Engineer: One tyrosine in a strand of the target, a DUF736 family protein from Hyphomicrobiales, meets all three CDRs of the starting nanobody.

The target is: MADMTNYIRFNGDELSGNLASLNYDIDVIGERFHSDNEKAPLFRLFGSSPRGRKIEIGGIWQKVSQKEKPYYTLSVNTGFGKINANLGR

The nanobody, numbered sequentially along its chain, starts as: QVQLQESGGGLVQPGGSLRLSCAASGSNVSPVLMGWYRQAPGKQRELVAAIFVRGLKSYADSVKGRFTISRDNAKNTVYLQMNSLKPEDTAVYYCTAELGPDEDPYWGQGTQVTVSS

Modelled complex:
Amino acid sequence: MADMTNYIRFNGDELSGNLASLNYDIDVIGERFHSDNEKAPLFRLFGSSPRGRKIEIGGIWQKVSQKEKPYYTLSVNTGFGKINANLGR
Amino acid sequence: QVQLQESGGGLVQPGGSLRLSCAASGSNVSPVLMGWYRQAPGKQRELVAAIFVRGLKSYADSVKGRFTISRDNAKNTVYLQMNSLKPEDTAVYYCTAELGPDEDPYWGQGTQVTVSS
């Protein structure tokens, strides 16, 4: 919650945010993905190419830990490597 | 704004069963996660069970094998089937719902479950 240059904000079926590091600074948009597949992402995430094209870069998935706690993971390919992060809870 | 209404609580003898229900209203989308917490007098609130919109489930160790969580996404309703109840299950049970991963959960008013002879 505090000190976030890296953040995701949800508004209904949509999300917006930013992912930044020394080598990248990517504005992210996303949308709820409706599927019957338990392994499908809850949200699909998109960034912008250098020419401004919408590019699917990853998603947010449902997970349960080994301690049986629900959480969410974000996974994104930035072009400079893959980012994985835990969200919520 | 989402409102959660629990039902199904009550008084039951040890070994008995109860089925809790919780309906969410006021949301245009199914919550990504719904679940149940409980709080007994003098104790901290604890997660009992949770279920994601796509069906992945979690259970506290103390209820595994005895409780079953399920949900009906068309009705935005979550259920907790509670079998083989023990006095230690006595608590107020609260329904929760999360619309998205970064949002604080919504909470119901709670329903009392009492397991006693």
């Amino acid at each position: 919650m505090a000190d976030m240059t890296n953040y995701i904000r949800f508004n209904g079926d949509e999300l917006s945010g930013n992912l930044a590091s020394l080598n990248y600074d990517i504005d992210v948009i996303g949308e709820r993905f409706h599927s019957d597949n338990e392994k499908a992402p809850l949200f699909r995430l998109f960034g912008s190419s250098p020419r401004g094209r919408k590019i699917e870069i990853g998603g947010i998935w449902q997970k349960v830990s080994q301690k049986e706690k629900p959480y969410y993971t974000l996974s994104v390919n930035t072009g400079f490597g893959k980012i994985n992060a835990n969200l919520g809870r | 704004q989402v409102q959660l209404q629990e039902s199904g609580g009550g008084l039951v003898q040890p070994g008995g069963s109860l089925r809790l229900s919780c309906a969410a209203s006021g949301s245009n989308v199914s919550p990504v996660l719904m679940g149940w917490y409980r709080q007994a007098p003098g104790k901290q609130r604890e997660l009992v069970a949770a279920i994601f919109v796509r069906g992945l489930k979690s259970y506290a160790d103390s209820v595994k094998g005895r409780f079953t969580i399920s949900r009906d996404n068309a009705k935005n309703t979550v259920y907790l089937q509670m079998n083989s109840l023990k006095p230690e299950d006595t608590a107020v049970y609260y329904c929760t719902a999360e619309l998205g991963p970064d949002e604080d959960p919504y909470w119901g008013q709670g329903t009392q479950v009492t397991v006693s002879s």

Analyst: That is the target's Tyr72, touched by the binder's Val32, Phe52, Glu98 and Pro101. All structures and binding effects here are a model's plausible guesses, not measurements. Each candidate is built on and compared with the incumbent, the best design so far.

Engineer: What does V32L do in CDR1?

Analyst: Predicted affinity is essentially unchanged, so Val32 stays. Valine rests on the target's Tyr72, and the longer leucine also reaches its Arg32 and Phe43. However, the binder's Tyr37 loses a hydrogen bond to target Arg89, and its Lys64 loses a salt bridge to target Glu68. Gains and losses may cancel.

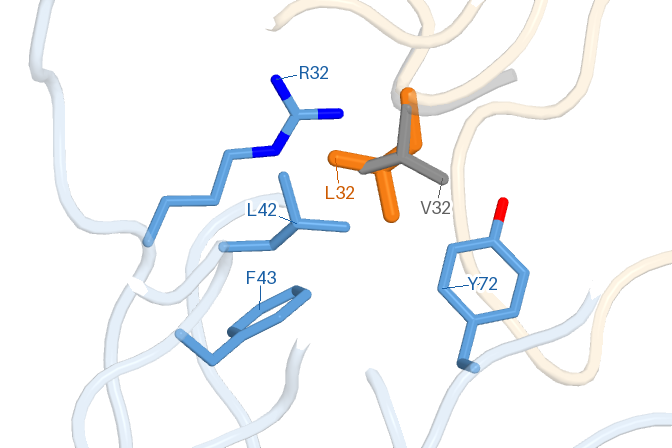
V32L near target Arg32, Phe43 and Tyr72, with the old side chain gray, the new one orange and target residues blue. In every panel, a dashed line is a polar contact in that particular model; only those that persist from model to model count as bonds in the text.

Engineer: And P101Y, in CDR3?

Analyst: It is predicted to weaken binding greatly. Proline nestles against the target's Phe10, Phe43 and Tyr72, whereas the tyrosine candidate has no reliable placement. A compact ring that also restrains the loop may suit this aromatic patch better than a bulky one.

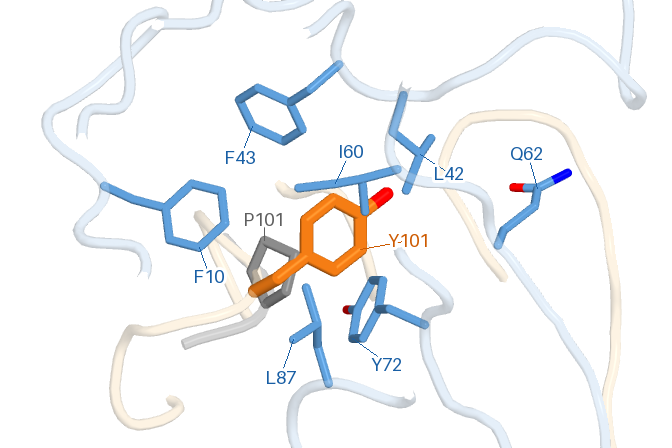
P101Y laid onto the earlier pose, near target Phe10, Phe43 and Tyr72.

Engineer: How does L33I fare in CDR1?

Analyst: Predicted affinity decreases sharply. Leucine lies against the target's Pro70, and with isoleucine the complex becomes uncertain. The two are the same size, so branching next to the backbone may be the difficulty.

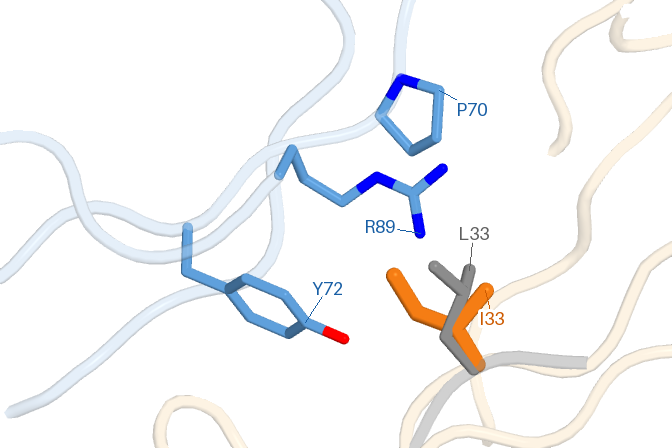
L33I overlaid on the earlier pose, with target Pro70, Tyr72 and Arg89.

Engineer: Back in CDR3, what about P101K?

Analyst: This is predicted to weaken binding, though less than tyrosine. Again, no dependable arrangement emerges. Lysine would bring a charge to the target's aromatic patch, and both replacements give up proline's compactness and rigidity. The starting design remains the incumbent.

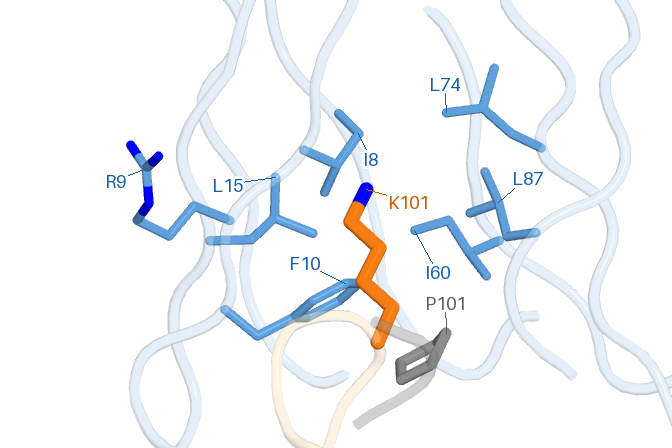
P101K superimposed on the earlier pose, near target Phe10, Ile60 and Leu87.

Engineer: What happens with S30I in CDR1?

Analyst: Predicted affinity increases, making this the new incumbent. Serine and isoleucine form the same backbone hydrogen bond to target Arg32, so the local contact doesn't explain it. Elsewhere, the binder's Pro101 gains target Ile60, while its Asp102 leaves target Phe10 to touch Leu87 and hydrogen-bond to the Gly88 backbone. Binder Tyr37 and Glu98 lose contacts with target Arg89. The benefit may come indirectly, from CDR3 settling differently.

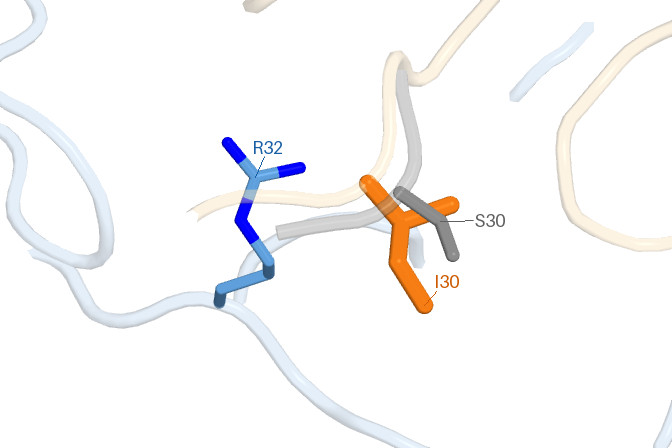
S30I beside target Arg32.

Engineer: With Ile30 carried forward, what does E98D do in CDR3?

Analyst: A large decrease in affinity is predicted. Glutamate hydrogen-bonds to the target's Tyr72, but the aspartate candidate cannot be placed with confidence. It keeps the charge and is one carbon shorter, so reach probably matters.

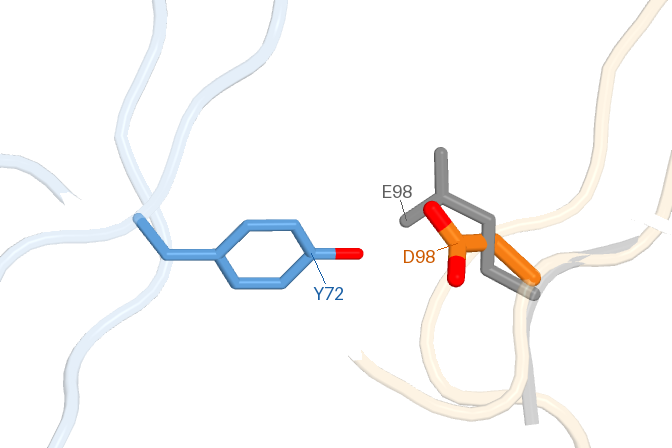
E98D laid onto the earlier pose, beside target Tyr72.

Engineer: How about V29F in CDR1?

Analyst: It is predicted to weaken binding severely. Valine touches the target's Gly12, and phenylalanine adds Asp13, but the binder's Leu99 loses its backbone hydrogen bond to target Arg32. The large ring may disturb the neighboring fit.

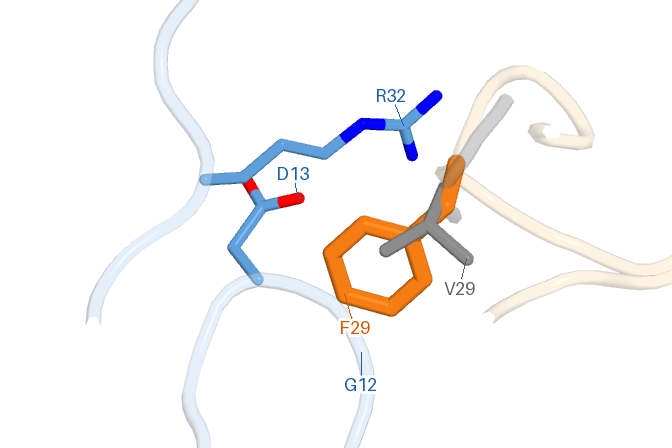
V29F with target Gly12, Asp13 and Arg32.

Engineer: What comes of A50I in CDR2?

Analyst: Predicted affinity decreases steeply. Alanine only grazes the target's Pro70, and isoleucine leaves the binding arrangement unresolved. With the binder's Leu33, Leu47 and Phe52 already around that proline, there may be little spare room.

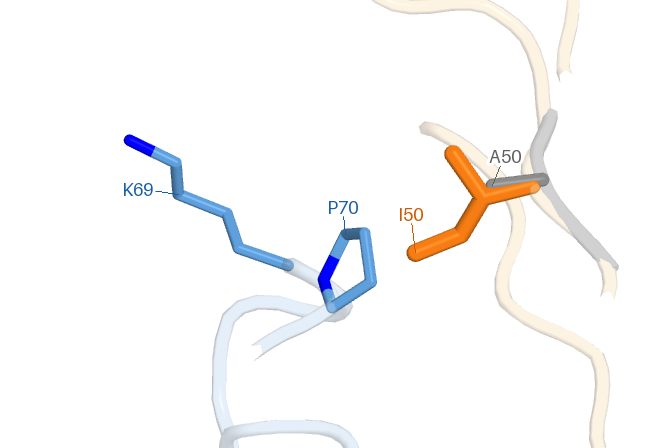
A50I overlaid on the earlier pose, near target Lys69 and Pro70.

Engineer: And V29L?

Analyst: Predicted affinity holds about level, so the incumbent stands. Like valine, leucine touches the target's Gly12. A salt bridge appears between binder Asp104 and target Arg89, without evident benefit. This position seems to accept a modest aliphatic side chain more readily than an aromatic ring.

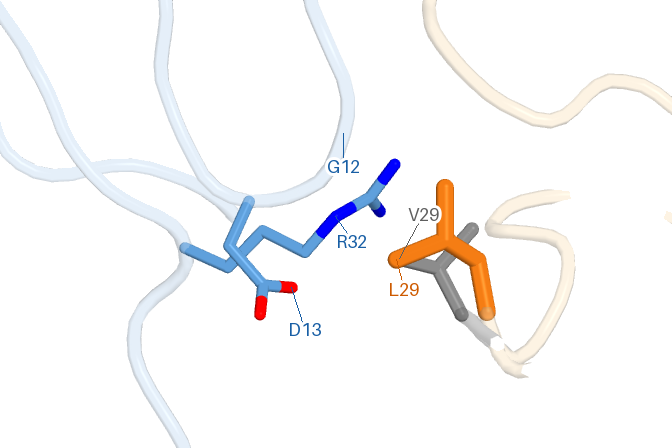
V29L near target Gly12, Asp13 and Arg32.

Engineer: What is the effect of F52Y in CDR2?

Analyst: That substitution is predicted to weaken binding drastically. Phenylalanine sits among the target's Gln62, Lys63, Pro70 and Tyr72, while tyrosine yields no trustworthy complex. Its added hydroxyl may lack space or a hydrogen-bonding partner there.

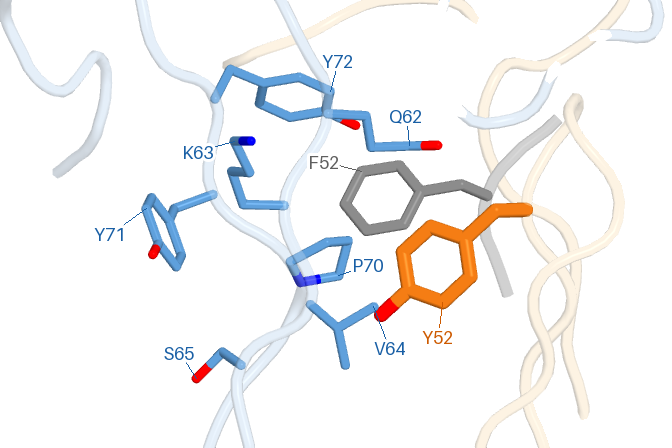
F52Y among target Gln62, Lys63, Pro70 and Tyr72.

Engineer: Staying in CDR2, what about R54K?

Analyst: Predicted affinity increases greatly, and this candidate becomes the incumbent. Arginine hydrogen-bonds to the target backbone at Phe33, Ser35 and Pro41, and leans on Ser35, Glu38, Leu42 and Gln62. Lysine keeps the bonds to Phe33 and Ser35 and lies against Asn37, Ala40, Leu42 and Gln62. Its smaller charged tip may fit this loop more comfortably, outweighing the lost bond.

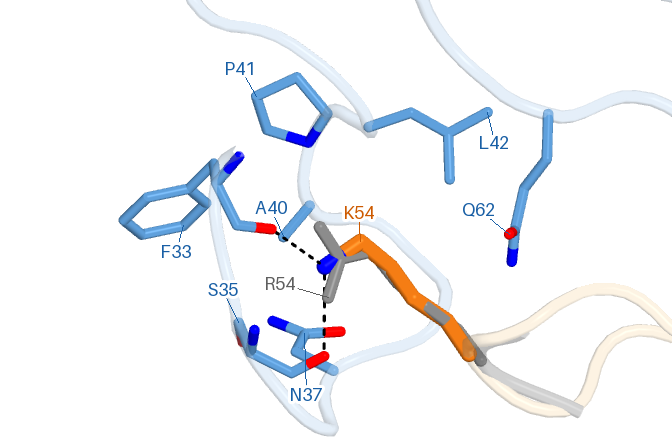
R54K with target Phe33, Ser35, Asn37, Ala40 and Pro41.

Engineer: What does E98D do now that both Ile30 and Lys54 are present?

Analyst: Once more, it is predicted to weaken binding greatly. Glutamate still bonds to the target's Tyr72, and aspartate again leaves the complex in doubt. The change in CDR2 apparently doesn't relax the need for length here.

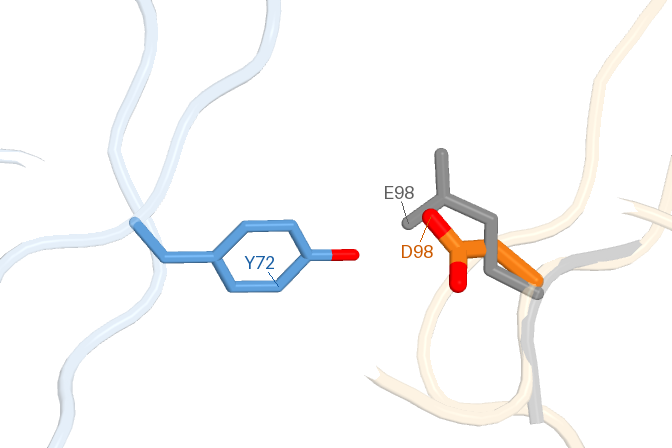
E98D superimposed on the earlier pose, next to target Tyr72.

Engineer: How does G100A fare in CDR3?

Analyst: There is no appreciable change in predicted affinity, and glycine stays. It has no persistent target contact, whereas alanine's methyl touches the target's Phe10. The binder's Glu103 loses its hold on that same ring, so this looks like an even trade.

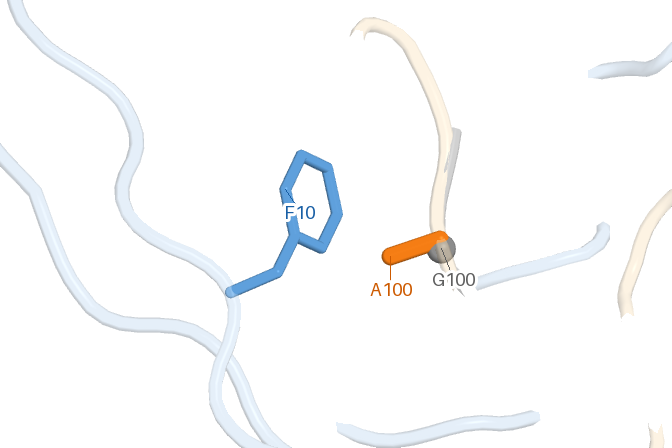
G100A beside target Phe10.

Engineer: And its neighbor, with L99I?

Analyst: Predicted affinity is about the same, so it isn't adopted. Leucine's backbone hydrogen-bonds to the target's Arg32, which isoleucine merely brushes. Binder Val29 gains target Asp13, and binder Pro101 loses target Ile60. That backbone bond seems dispensable, so its loss alone probably doesn't explain V29F.

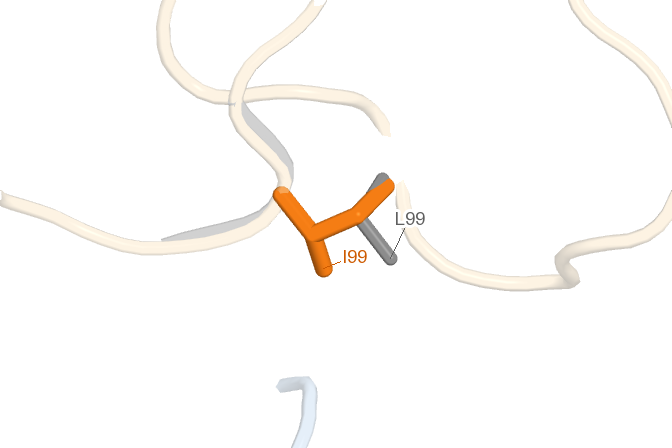
L99I, with no target residue close enough to be drawn.

Engineer: What about L56I in CDR2?

Analyst: Here predicted affinity decreases heavily. Leucine spans the target's Gln62, Lys63 and Val64, while isoleucine gives up Lys63 and meets Glu38. Binder Val32 gains target Leu42, but Leu99 loses its bond to target Arg32 and Pro101 loses target Ile60. L99I tolerates similar losses, which points toward a poorer fit along the target strand.

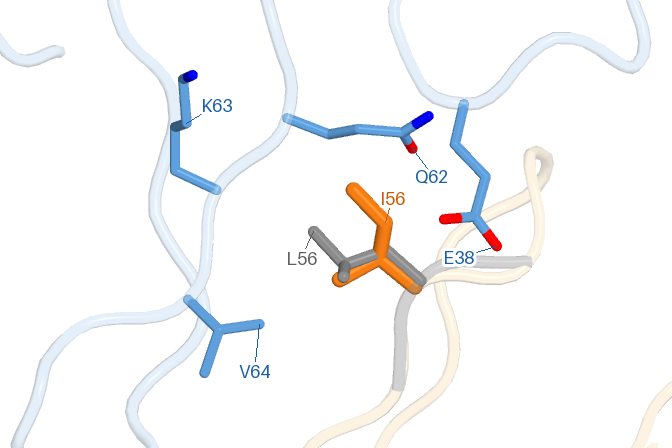
L56I with target Glu38, Gln62, Lys63 and Val64.

Engineer: What does F52T do?

Analyst: It is predicted to weaken binding by a wide margin. Threonine retains the target's Gln62 and Pro70 but loses Lys63 and Tyr72. Binder Leu47 slips from target Pro70 to Lys69, Lys54 loses its bond to target Phe33, and Val29 leaves target Gly12. Binder Val32 gains contacts with target Leu42 and Gln62, evidently too little. Together with F52Y, this suggests a space suited to a plain, nonpolar ring.

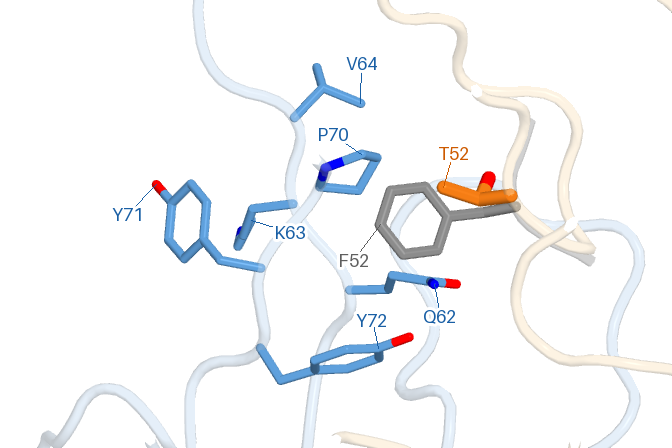
F52T near target Gln62, Lys63, Pro70 and Tyr72.

Engineer: And S58V, also in CDR2?

Analyst: Predicted affinity decreases, so serine stays. It touches the target's Val64, and valine adds Glu68 and Pro70. However, the binder's Tyr59 loses its backbone hydrogen bond to target Glu68. The extra bulk may push those polar partners apart.

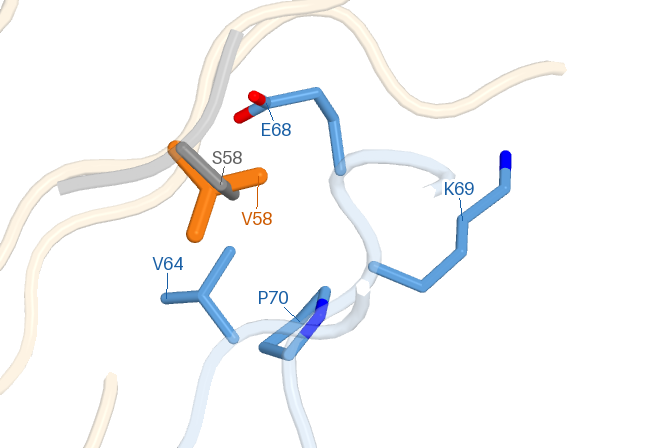
S58V with target Val64, Glu68 and Pro70.

Engineer: Which design is best overall?

Analyst: S30I/R54K, with a confidently modelled interface and much higher predicted affinity than the start.

Its sequence is: QVQLQESGGGLVQPGGSLRLSCAASGSNVIPVLMGWYRQAPGKQRELVAAIFVKGLKSYADSVKGRFTISRDNAKNTVYLQMNSLKPEDTAVYYCTAELGPDEDPYWGQGTQVTVSS

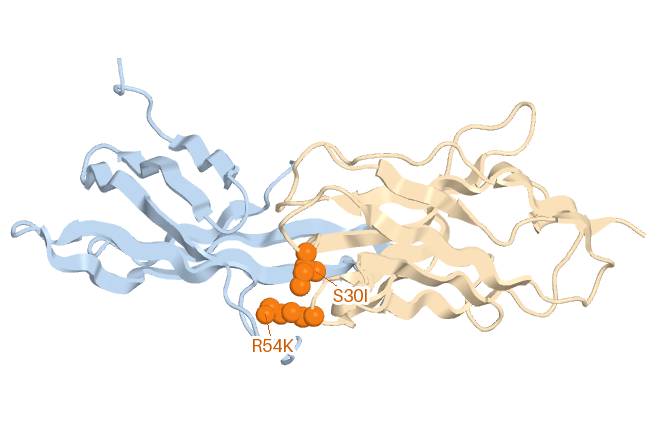
The whole final complex, with the target pale blue, the binder pale orange and the S30I/R54K side chains as orange spheres.

Engineer: So what does this target want from a binder?

Analyst: The predictions favor a close fit around the target's Pro70 and Tyr72, supplied by the binder's Leu33, the nonpolar ring of Phe52 and a glutamate at 98 long enough to reach the tyrosine. Compact Pro101 suits the target's aromatic patch, and Leu56 suits the strand from Gln62 to Val64. Lysine is preferred over arginine at binder position 54, facing the target loop's backbone, and isoleucine over serine at 30, perhaps indirectly.

They also favor keeping binder positions 50 and 58 small, and avoiding phenylalanine at 29, isoleucine at 33 or 56, tyrosine or threonine at 52, aspartate at 98, and tyrosine or lysine at 101. Positions 29, 32, 99 and 100 tolerate modest aliphatic substitutions without predicted gain. On this surface, shape and reach appear to matter more than added contacts.